User: What is the target, and where does the antibody meet it?

Advisor: The target is a Cro transcriptional regulator, a small DNA-binding protein. The modelled site spans helical residues and the loops beside them, offering histidines, acidic groups, hydrophobic side chains and exposed backbone.

User: Here is the target sequence: MSSFKTIISHCGVIHIAKAAKISPRAVYKWLARDCLPRTEFTGETNYSEIISDLSGGTYSPDEVRAAGRYQPNQAA

And here is the starting antibody Fv, with its heavy and light variable domains: VH: EVQLLQSGAELVRPGALVKLSCKASGFTLTSIIVHWVKQRPEQGLEWFGWITPRYDYTIYDPKFQGKASITADTSSNTAYLQLSSLTSEDTAVYYCAGPELRHREIPYWGQGTSVTVSS VL: DVLMTQTPLSLPVSLGDQASISCRSSQSLVTSNGNNNLEWYLQKPGQSPKLLIYKASNRASGVPDRFSGSGSGTDFTLKISRVEAEDLGVYYCFQGLYYPYTFGGGTKLEIK

Predicted starting complex, target first:
């Protein structure tokens, strides 16, 4: 299980969705892609702060962002 | 200066229900996480749950599921602990305590509320 | 549950002595960022617990420098270089990394 999936699992998909005021479907899409949406890295959203708070501080926002950063397949 | 002021001592009978309060002063409740910690007479500390009032999100130790209900009222800047079906095992001092959001360490503790369950 | 084992349970000292308290966790408390997620609290008689050390080795605000924390992974130590009367009470280690969060059983620092 990736570090991103571990973090999301720790907090719970439904709890993240509720706290972030988004659908659970959106969070499942993050899990399927193993990354946070682009808006998190442009500064438009604060999902990493919310996830950090739900973890009780187990993961800092920077740790959440790092785990959720898009990892393009360079061979593809 | 952050202060958590807890409600007064409770003397209750077995099977009763009690609701304890923890009022934040010097800050808004939505800026912290509120932990609840139990300490039986002459025993150690036992964490049993927390709430993030900003998100109205609680986590419980499974051993306390159904025994404890943790809530918060941000309009009164107060967190609450409700204990149900009280037995002698619930006789303890109950602390509320809270880190700021995104911090794990707990620098702010309430003074504790003594609950005595006697028949 | 992560088991937090403290030794000794009781530590009689004379004022001015060095004191050393051990805490062992059943799981590693290191996260990927290198932090050792272990806290130390002191509960003086009749008082609420107070934070002494966070992330294994950092003193909380207002904590005298005679308190020091060390260790990593599963083995942690709190040292008091010169015990004063105000240091008497029960010391607890705490992990807030894995639910349910757990305290050690406590070490009572008391006068011989």
């Amino acid at each position: 299980m990736s570090s991103f999936k571990t973090i999301i699992s720790h907090c719970g998909v439904i709890h993240i969705a509720k706290a972030a005021k988004i659908s659970p479907r959106a969070v499942y899409k993050w899990l399927a892609r193993d990354c946070l949406p682009r808006t998190e890295f442009t500064g438009e959203t604060n999902y990493s702060e919310i996830i950090s708070d739900l973890s009780g501080g187990t993961y800092s926002p920077d740790e959440v962002r790092a785990a959720g950063r898009y990892q393009p397949n360079q061979a593809a | 200066e952050v202060q958590l002021l807890q409600s007064g001592a409770e003397l209750v009978r077995p099977g009763a229900l009690v609701k304890l309060s923890c009022k934040a002063s010097g800050f808004t409740l939505t800026s912290i996480i509120v932990h609840w910690v139990k300490q039986r007479p002459e025993q150690g500390l036992e964490w049993f749950g927390w709430i993030t009032p900003r998100y109205d999100y609680t986590i419980y130790d499974p051993k306390f599921q159904g025994k404890a209900s943790i809530t918060a009222d941000t309009s009164s800047n107060t967190a609450y602990l409700q204990l149900s079906s009280l037995t002698s095992e619930d006789t303890a001092v109950y602390y509320c305590a809270g880190p700021e959001l995104r911090h794990r360490e707990i620098p702010y503790w309430g003074q504790g509320t003594s609950v005595t369950v006697s028949s | 549950d992560v088991l937090m084992t403290q030794t000794p349970l009781s530590l009689p000292v004379s004022l001015g002595d060095q004191a050393s308290i051990s805490c062992r966790s059943s799981q590693s408390l290191v996260t990927s960022n290198g932090n050792n997620n272990l806290e130390w609290y002191l509960q003086k008689p009749g008082q609420s617990p107070k934070l002494l050390i966070y992330k294994a080795s950092n003193r909380a605000s207002g904590v005298p420098d005679r308190f020091s924390g060390s260790g990593s992974g599963t083995d942690f130590t709190l040292k008091i270089s010169r015990v004063e009367a105000e240091d008497l009470g029960v010391y607890y280690c705490f992990q807030g990394l894995y639910y349910p969060y757990t305290f050690g059983g406590g070490t009572k620092l008391e006068i011989k």

How should I read the comparisons?

Advisor: All structures and outcomes here are predictions from a model, and none has been checked by experiment. Each design is compared with the template, the best design up to that point. Numbering runs sequentially along each chain, without an antibody numbering scheme, and residues not labelled heavy or light belong to the target.

User: What does heavy L101K do in CDR-H3?

Advisor: It ranks about level with the template, which stays. The leucine rests against D53. Lysine could in principle pair with that acid, but forms no lasting contact. Meanwhile heavy Y57 picks up K18 and A19, and heavy I59 reaches H15, which may offset the loss.

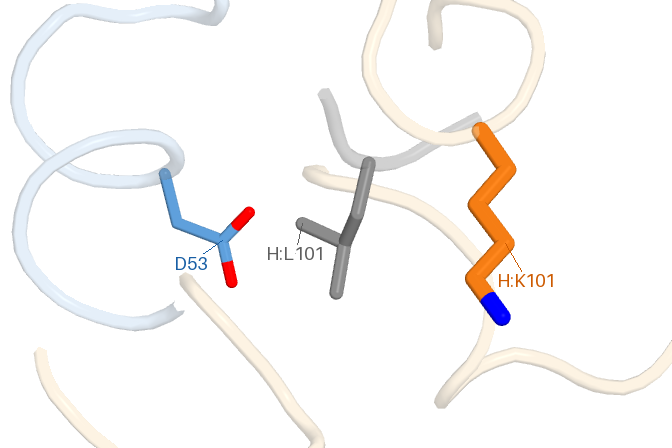
Heavy L101K near D53, with the old side chain gray, the new one orange and target residues blue. Throughout, dashed lines are the polar contacts of just the one model drawn; the description keeps to bonds found in a majority of the models.

User: And heavy I33N, in CDR-H1?

Advisor: The calculation has no preference, so the template is unchanged. Isoleucine lies against G56, whereas the polar asparagine only grazes D53. The antibody settles differently, gaining a salt bridge from heavy R54 to D53 while heavy L101 lets go of D53 and heavy R102 of E49.

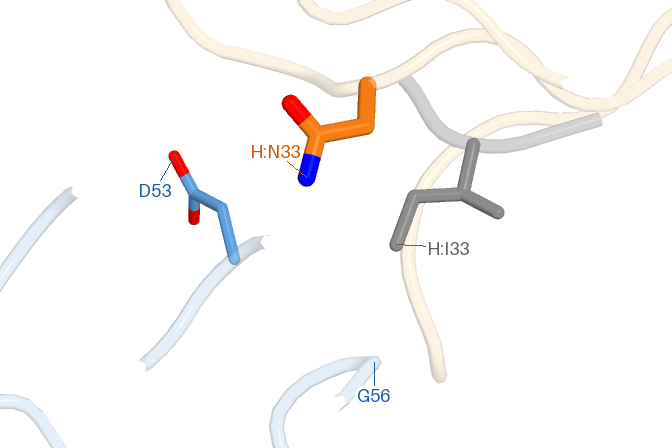
Heavy I33N with D53 and G56.

User: How does light Y101A fare in CDR-L3?

Advisor: It ranks worse and is dropped. The tyrosine only brushes S55, G56 and T58, yet with alanine the model cannot place the antibody reliably. Such faint contacts do not explain the result; the ring may support the neighboring loops.

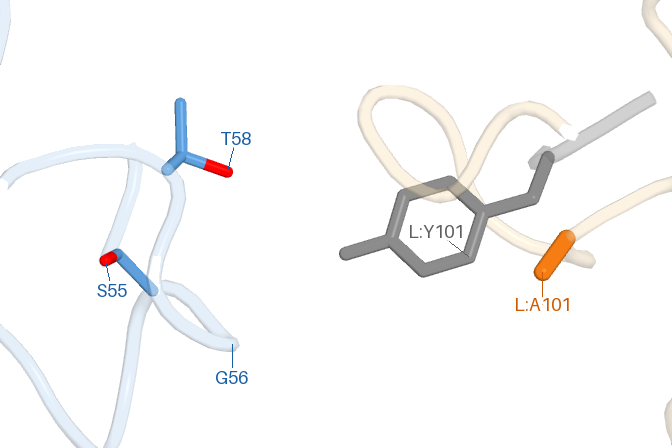
Light Y101A with S55, G56 and T58.

User: What about heavy Y57R/light G96I?

Advisor: The pair ranks much the same and is not kept. In CDR-H2, arginine reproduces the tyrosine's hydrogen bonds to H15 and the C11 backbone, and its contact with H15 and L54. Both side chains combine a nonpolar surface with a hydrogen-bond donor, which may explain the match. Light position 96, in CDR-L3, just skims T58 either way.

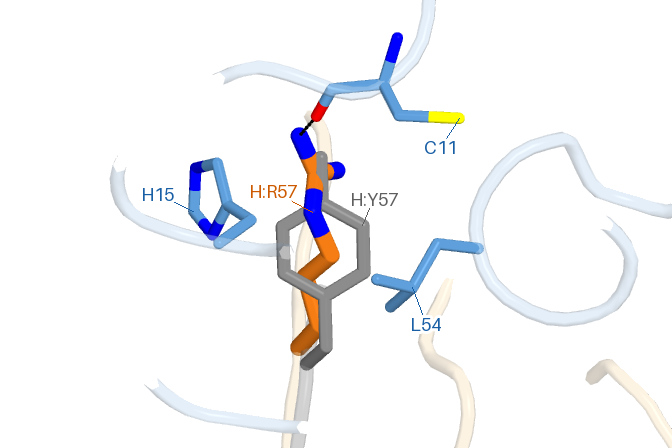
Heavy Y57R with C11, H15 and L54.

User: What happens with heavy R104T in CDR-H3?

Advisor: The ranking holds steady, and the template stays. Arginine hovers at the edge of G56, G57 and T58, while the shorter threonine settles against G57. Light N33 gains a hydrogen bond to the T58 backbone but loses its packing with E63, in what looks like an even exchange.

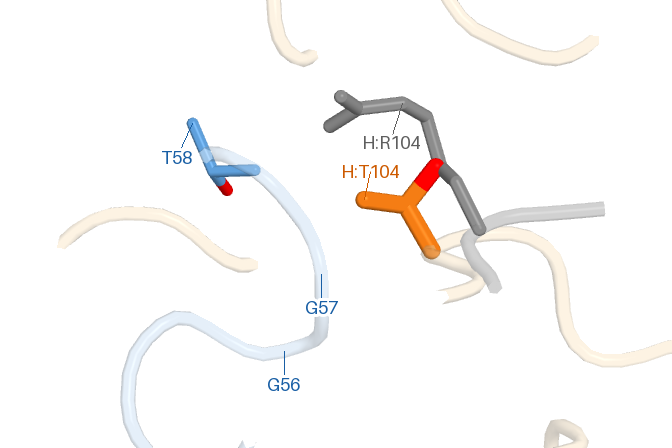
Heavy R104T with G56, G57 and T58.

User: And heavy R102E, in the same loop?

Advisor: The calculation disfavors it, so arginine stays. That arginine forms a salt bridge with D53 and lies along E49 and P61. With glutamate, no dependable binding arrangement emerges. A plausible reason is repulsion from the acidic E49 and D53.

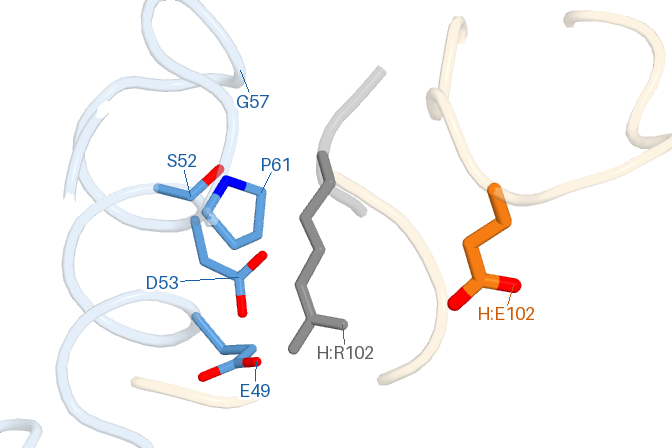
Heavy R102E, laid onto the earlier design's pose, with E49, S52, D53, G57 and P61.

User: How about heavy I33S/H103Q?

Advisor: This design ranks worse and is set aside. In the template, heavy I33 sits against G56 and heavy H103, in CDR-H3, lightly touches it. After the substitutions the antibody's placement is uncertain, and neither can be blamed individually.

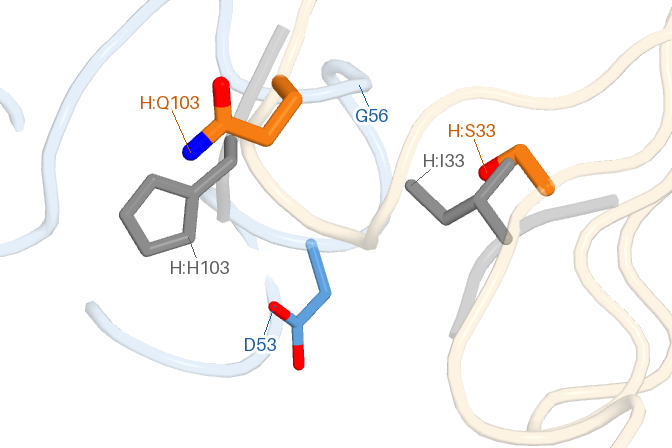
Heavy I33S/H103Q with D53 and G56.

User: What does heavy R54F do in CDR-H2?

Advisor: It ranks far worse, and the template stands. The arginine makes only glancing contact with D53, but with phenylalanine the model finds no convincing complex. That contact hardly accounts for so large a drop. Perhaps the positive charge suits the acidic surface, or the ring disturbs the loop.

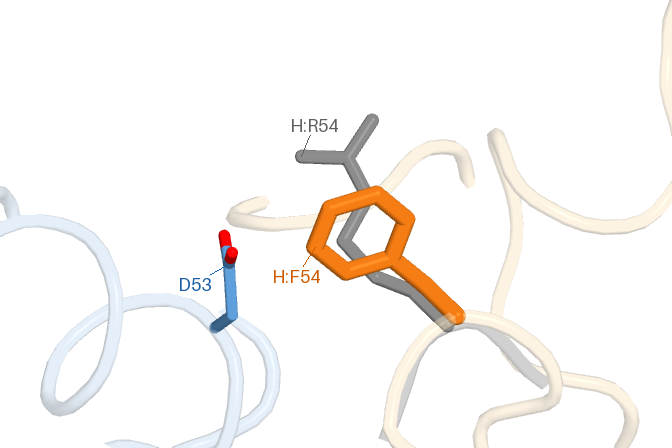
Heavy R54F with D53.

User: What about light Y99R in CDR-L3?

Advisor: The calculation favors it, and it becomes the template. Tyrosine leans on H10, whereas arginine donates hydrogen bonds to the backbone of C11 and L54. Its long reach and branched tip probably let it tie these two parts of the site together. Heavy Y57 also gains K18 while losing L54, and heavy I59 meets H15.

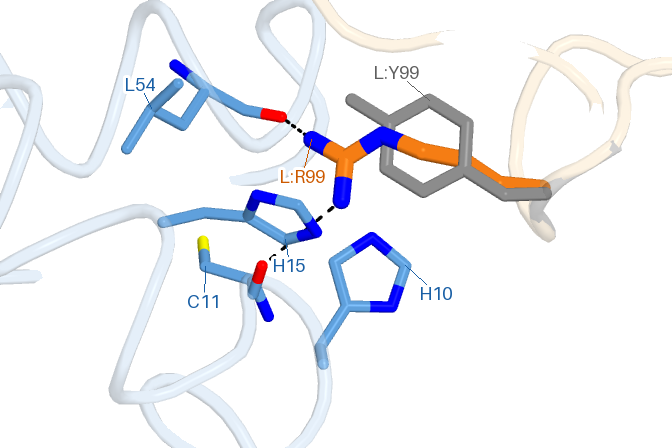
Light Y99R, with the old binder laid onto the new pose, beside H10, C11, H15 and L54.

User: How does heavy T52I/R104H compare?

Advisor: It ranks better, and both substitutions join the template. In CDR-H2, threonine has no consistent partner, while isoleucine nestles against D53 and L54, and heavy Y57 regains L54. Heavy R104, which by now hydrogen bonds to the G56 backbone and T58, gives way to a histidine that merely grazes G56 and G57. The added nonpolar contact is an appealing explanation, but this design cannot separate the two substitutions.

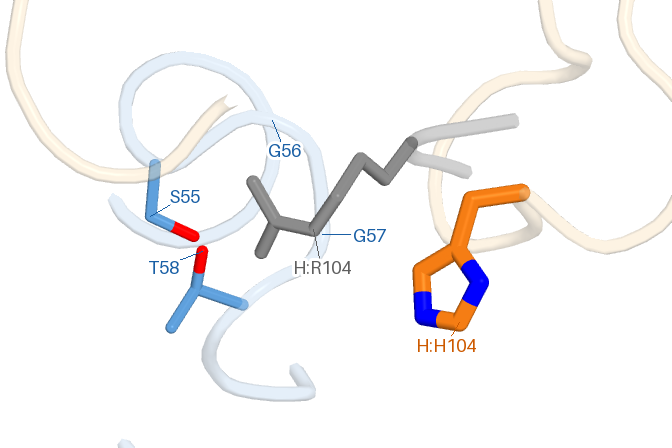
Heavy R104H with S55, G56, G57 and T58.

User: And heavy I59L/L101V?

Advisor: The pair is disfavored and discarded. Valine keeps the contact with D53, but leucine at heavy position 59, in CDR-H2, loses H15. The light chain loosens too: light T31 leaves T58, light L97 leaves H10, and light R99 loses its bond to the C11 backbone. Side-chain shape seems to matter here, though either substitution could be responsible.

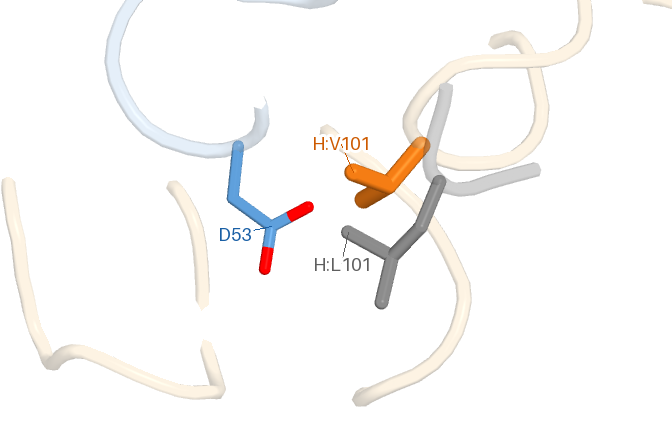
Heavy L101V with D53.

User: What comes of heavy I52L/R102S?

Advisor: It ranks on a par with the template and is not adopted. Leucine covers D53 and L54 as isoleucine does. Serine gives up the arginine's contacts with E49 and P61 and its salt bridge to D53. Unless the leucine compensates, that bridge looks dispensable, which suggests the trouble with heavy R102E is the added negative charge.

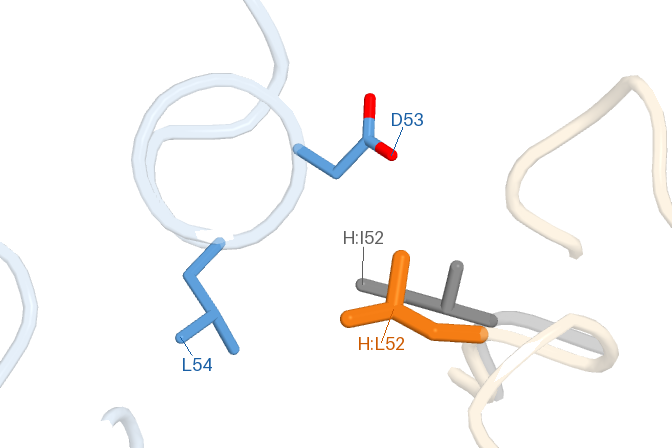
Heavy I52L with D53 and L54.

User: What about heavy Y55V in CDR-H2?

Advisor: The calculation strongly disfavors it, so tyrosine remains. The ring lies against I50 and D53, and the residue also hydrogen bonds to D53. Valine, short and without a hydroxyl, reaches only A19. Losing both the packing and the hydrogen bond probably explains the drop.

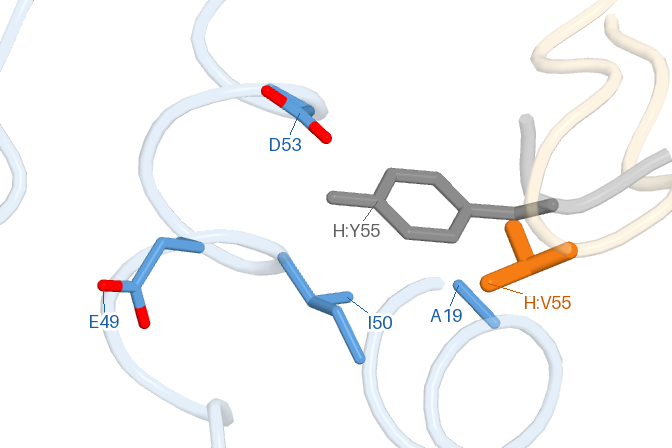
Heavy Y55V with A19, E49, I50 and D53.

User: What if light R99Y restores the original tyrosine?

Advisor: That ranks far worse, and arginine is retained. Tyrosine touches H15 and still hydrogen bonds to the L54 backbone, but the link to C11 is gone. Together with light Y99R, this suggests that bridging both stretches of backbone is what makes arginine valuable.

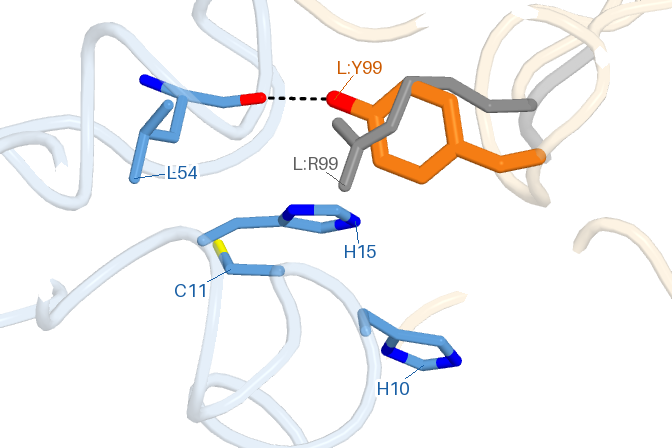
Light R99Y with H10, C11, H15 and L54.

User: How does heavy I33M/Y55F fare?

Advisor: It ranks far below the template and is dropped. No reliable placement is found, so the new contacts are unknown. Heavy I33 only skims D53 and G56 in this template, while phenylalanine lacks the hydroxyl that heavy Y55 can offer D53. That loss may matter, but the methionine could also be at fault.

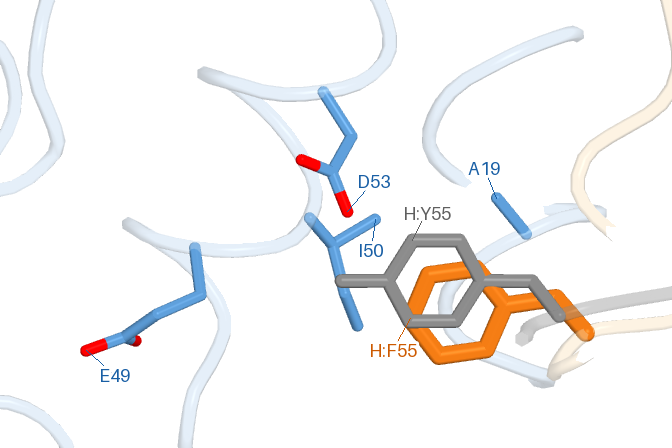
Heavy Y55F with A19, E49, I50 and D53.

User: And heavy I52N?

Advisor: It is disfavored, so isoleucine stays. Asparagine trades the packing against D53 and L54 for a hydrogen bond to D53. Heavy Y55 loses its hold on D53 and heavy W50 leaves G56, and a new salt bridge from heavy R54 to E49 evidently does not make up for this. The position appears to prefer nonpolar bulk, consistent with the tolerance of leucine.

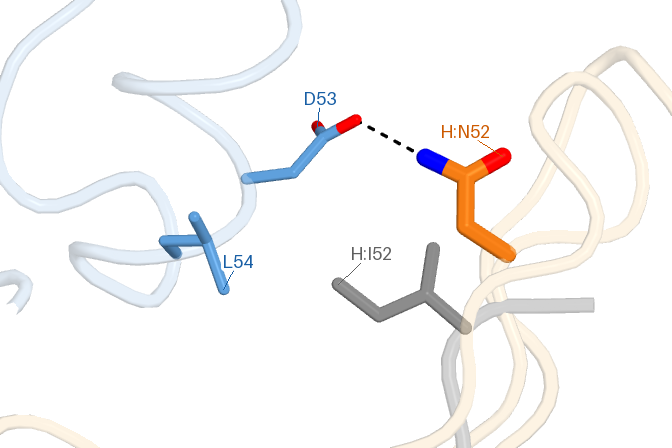
Heavy I52N with D53 and L54.

User: What does light T31A do in CDR-L1?

Advisor: It ranks better and becomes the template. Threonine rests on T58, whereas alanine lies against Y59. Its neighbors follow: light S32 hydrogen bonds to Y59, partly through backbone, and light N33 also leans on that residue. The smaller side chain probably lets the whole loop settle closer.

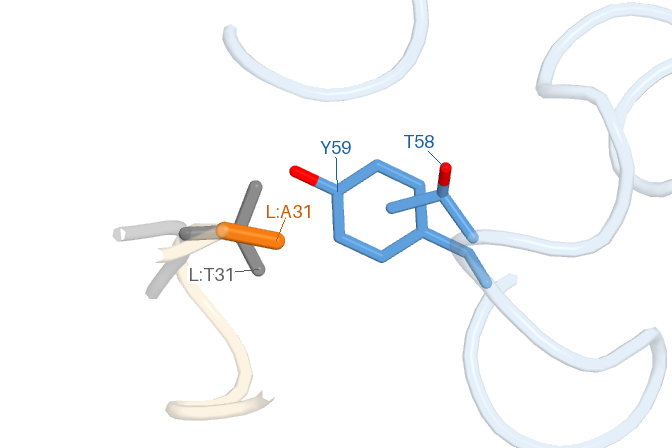
Light T31A with T58 and Y59.

User: Which design is best overall?

Advisor: The one carrying heavy T52I/R104H and light T31A/Y99R. It ranks far better than the start, and its interface is predicted with confidence.

Its sequence is: VH: EVQLLQSGAELVRPGALVKLSCKASGFTLTSIIVHWVKQRPEQGLEWFGWIIPRYDYTIYDPKFQGKASITADTSSNTAYLQLSSLTSEDTAVYYCAGPELRHHEIPYWGQGTSVTVSS VL: DVLMTQTPLSLPVSLGDQASISCRSSQSLVASNGNNNLEWYLQKPGQSPKLLIYKASNRASGVPDRFSGSGSGTDFTLKISRVEAEDLGVYYCFQGLYRPYTFGGGTKLEIK

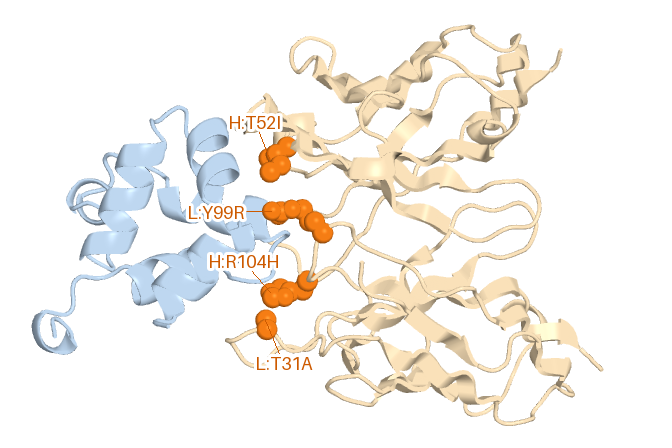
The whole final complex, with the target pale blue, the binder pale orange and side chains that differ from the start as orange spheres.

User: So what does this target want from a binder?

Advisor: The predictions favor a CDR-H2 that covers the region around D53 and L54 with aromatic and aliphatic side chains. Heavy W50 lies over L54 and G56, heavy position 52 suits isoleucine or apparently leucine, and heavy Y55 combines packing on I50 with a hydrogen bond to D53. Heavy Y57 and I59 extend this surface to H15, with the former seemingly suited to a large side chain that can hydrogen bond.

On the light chain, they favor arginine at position 99 to bridge the C11 and L54 backbone, with light L97 and Y98 against H10. A small residue at light position 31 appears to help light S32 and N33 engage Y59, while light N33 also holds T58 and E63.

The calculation disfavors valine at heavy position 55, asparagine at heavy 52, tyrosine at light 99 and an acid at heavy 102, facing E49 and D53. It also cautions against heavy R54F and light Y101A: a residue with little direct contact is not necessarily free to change.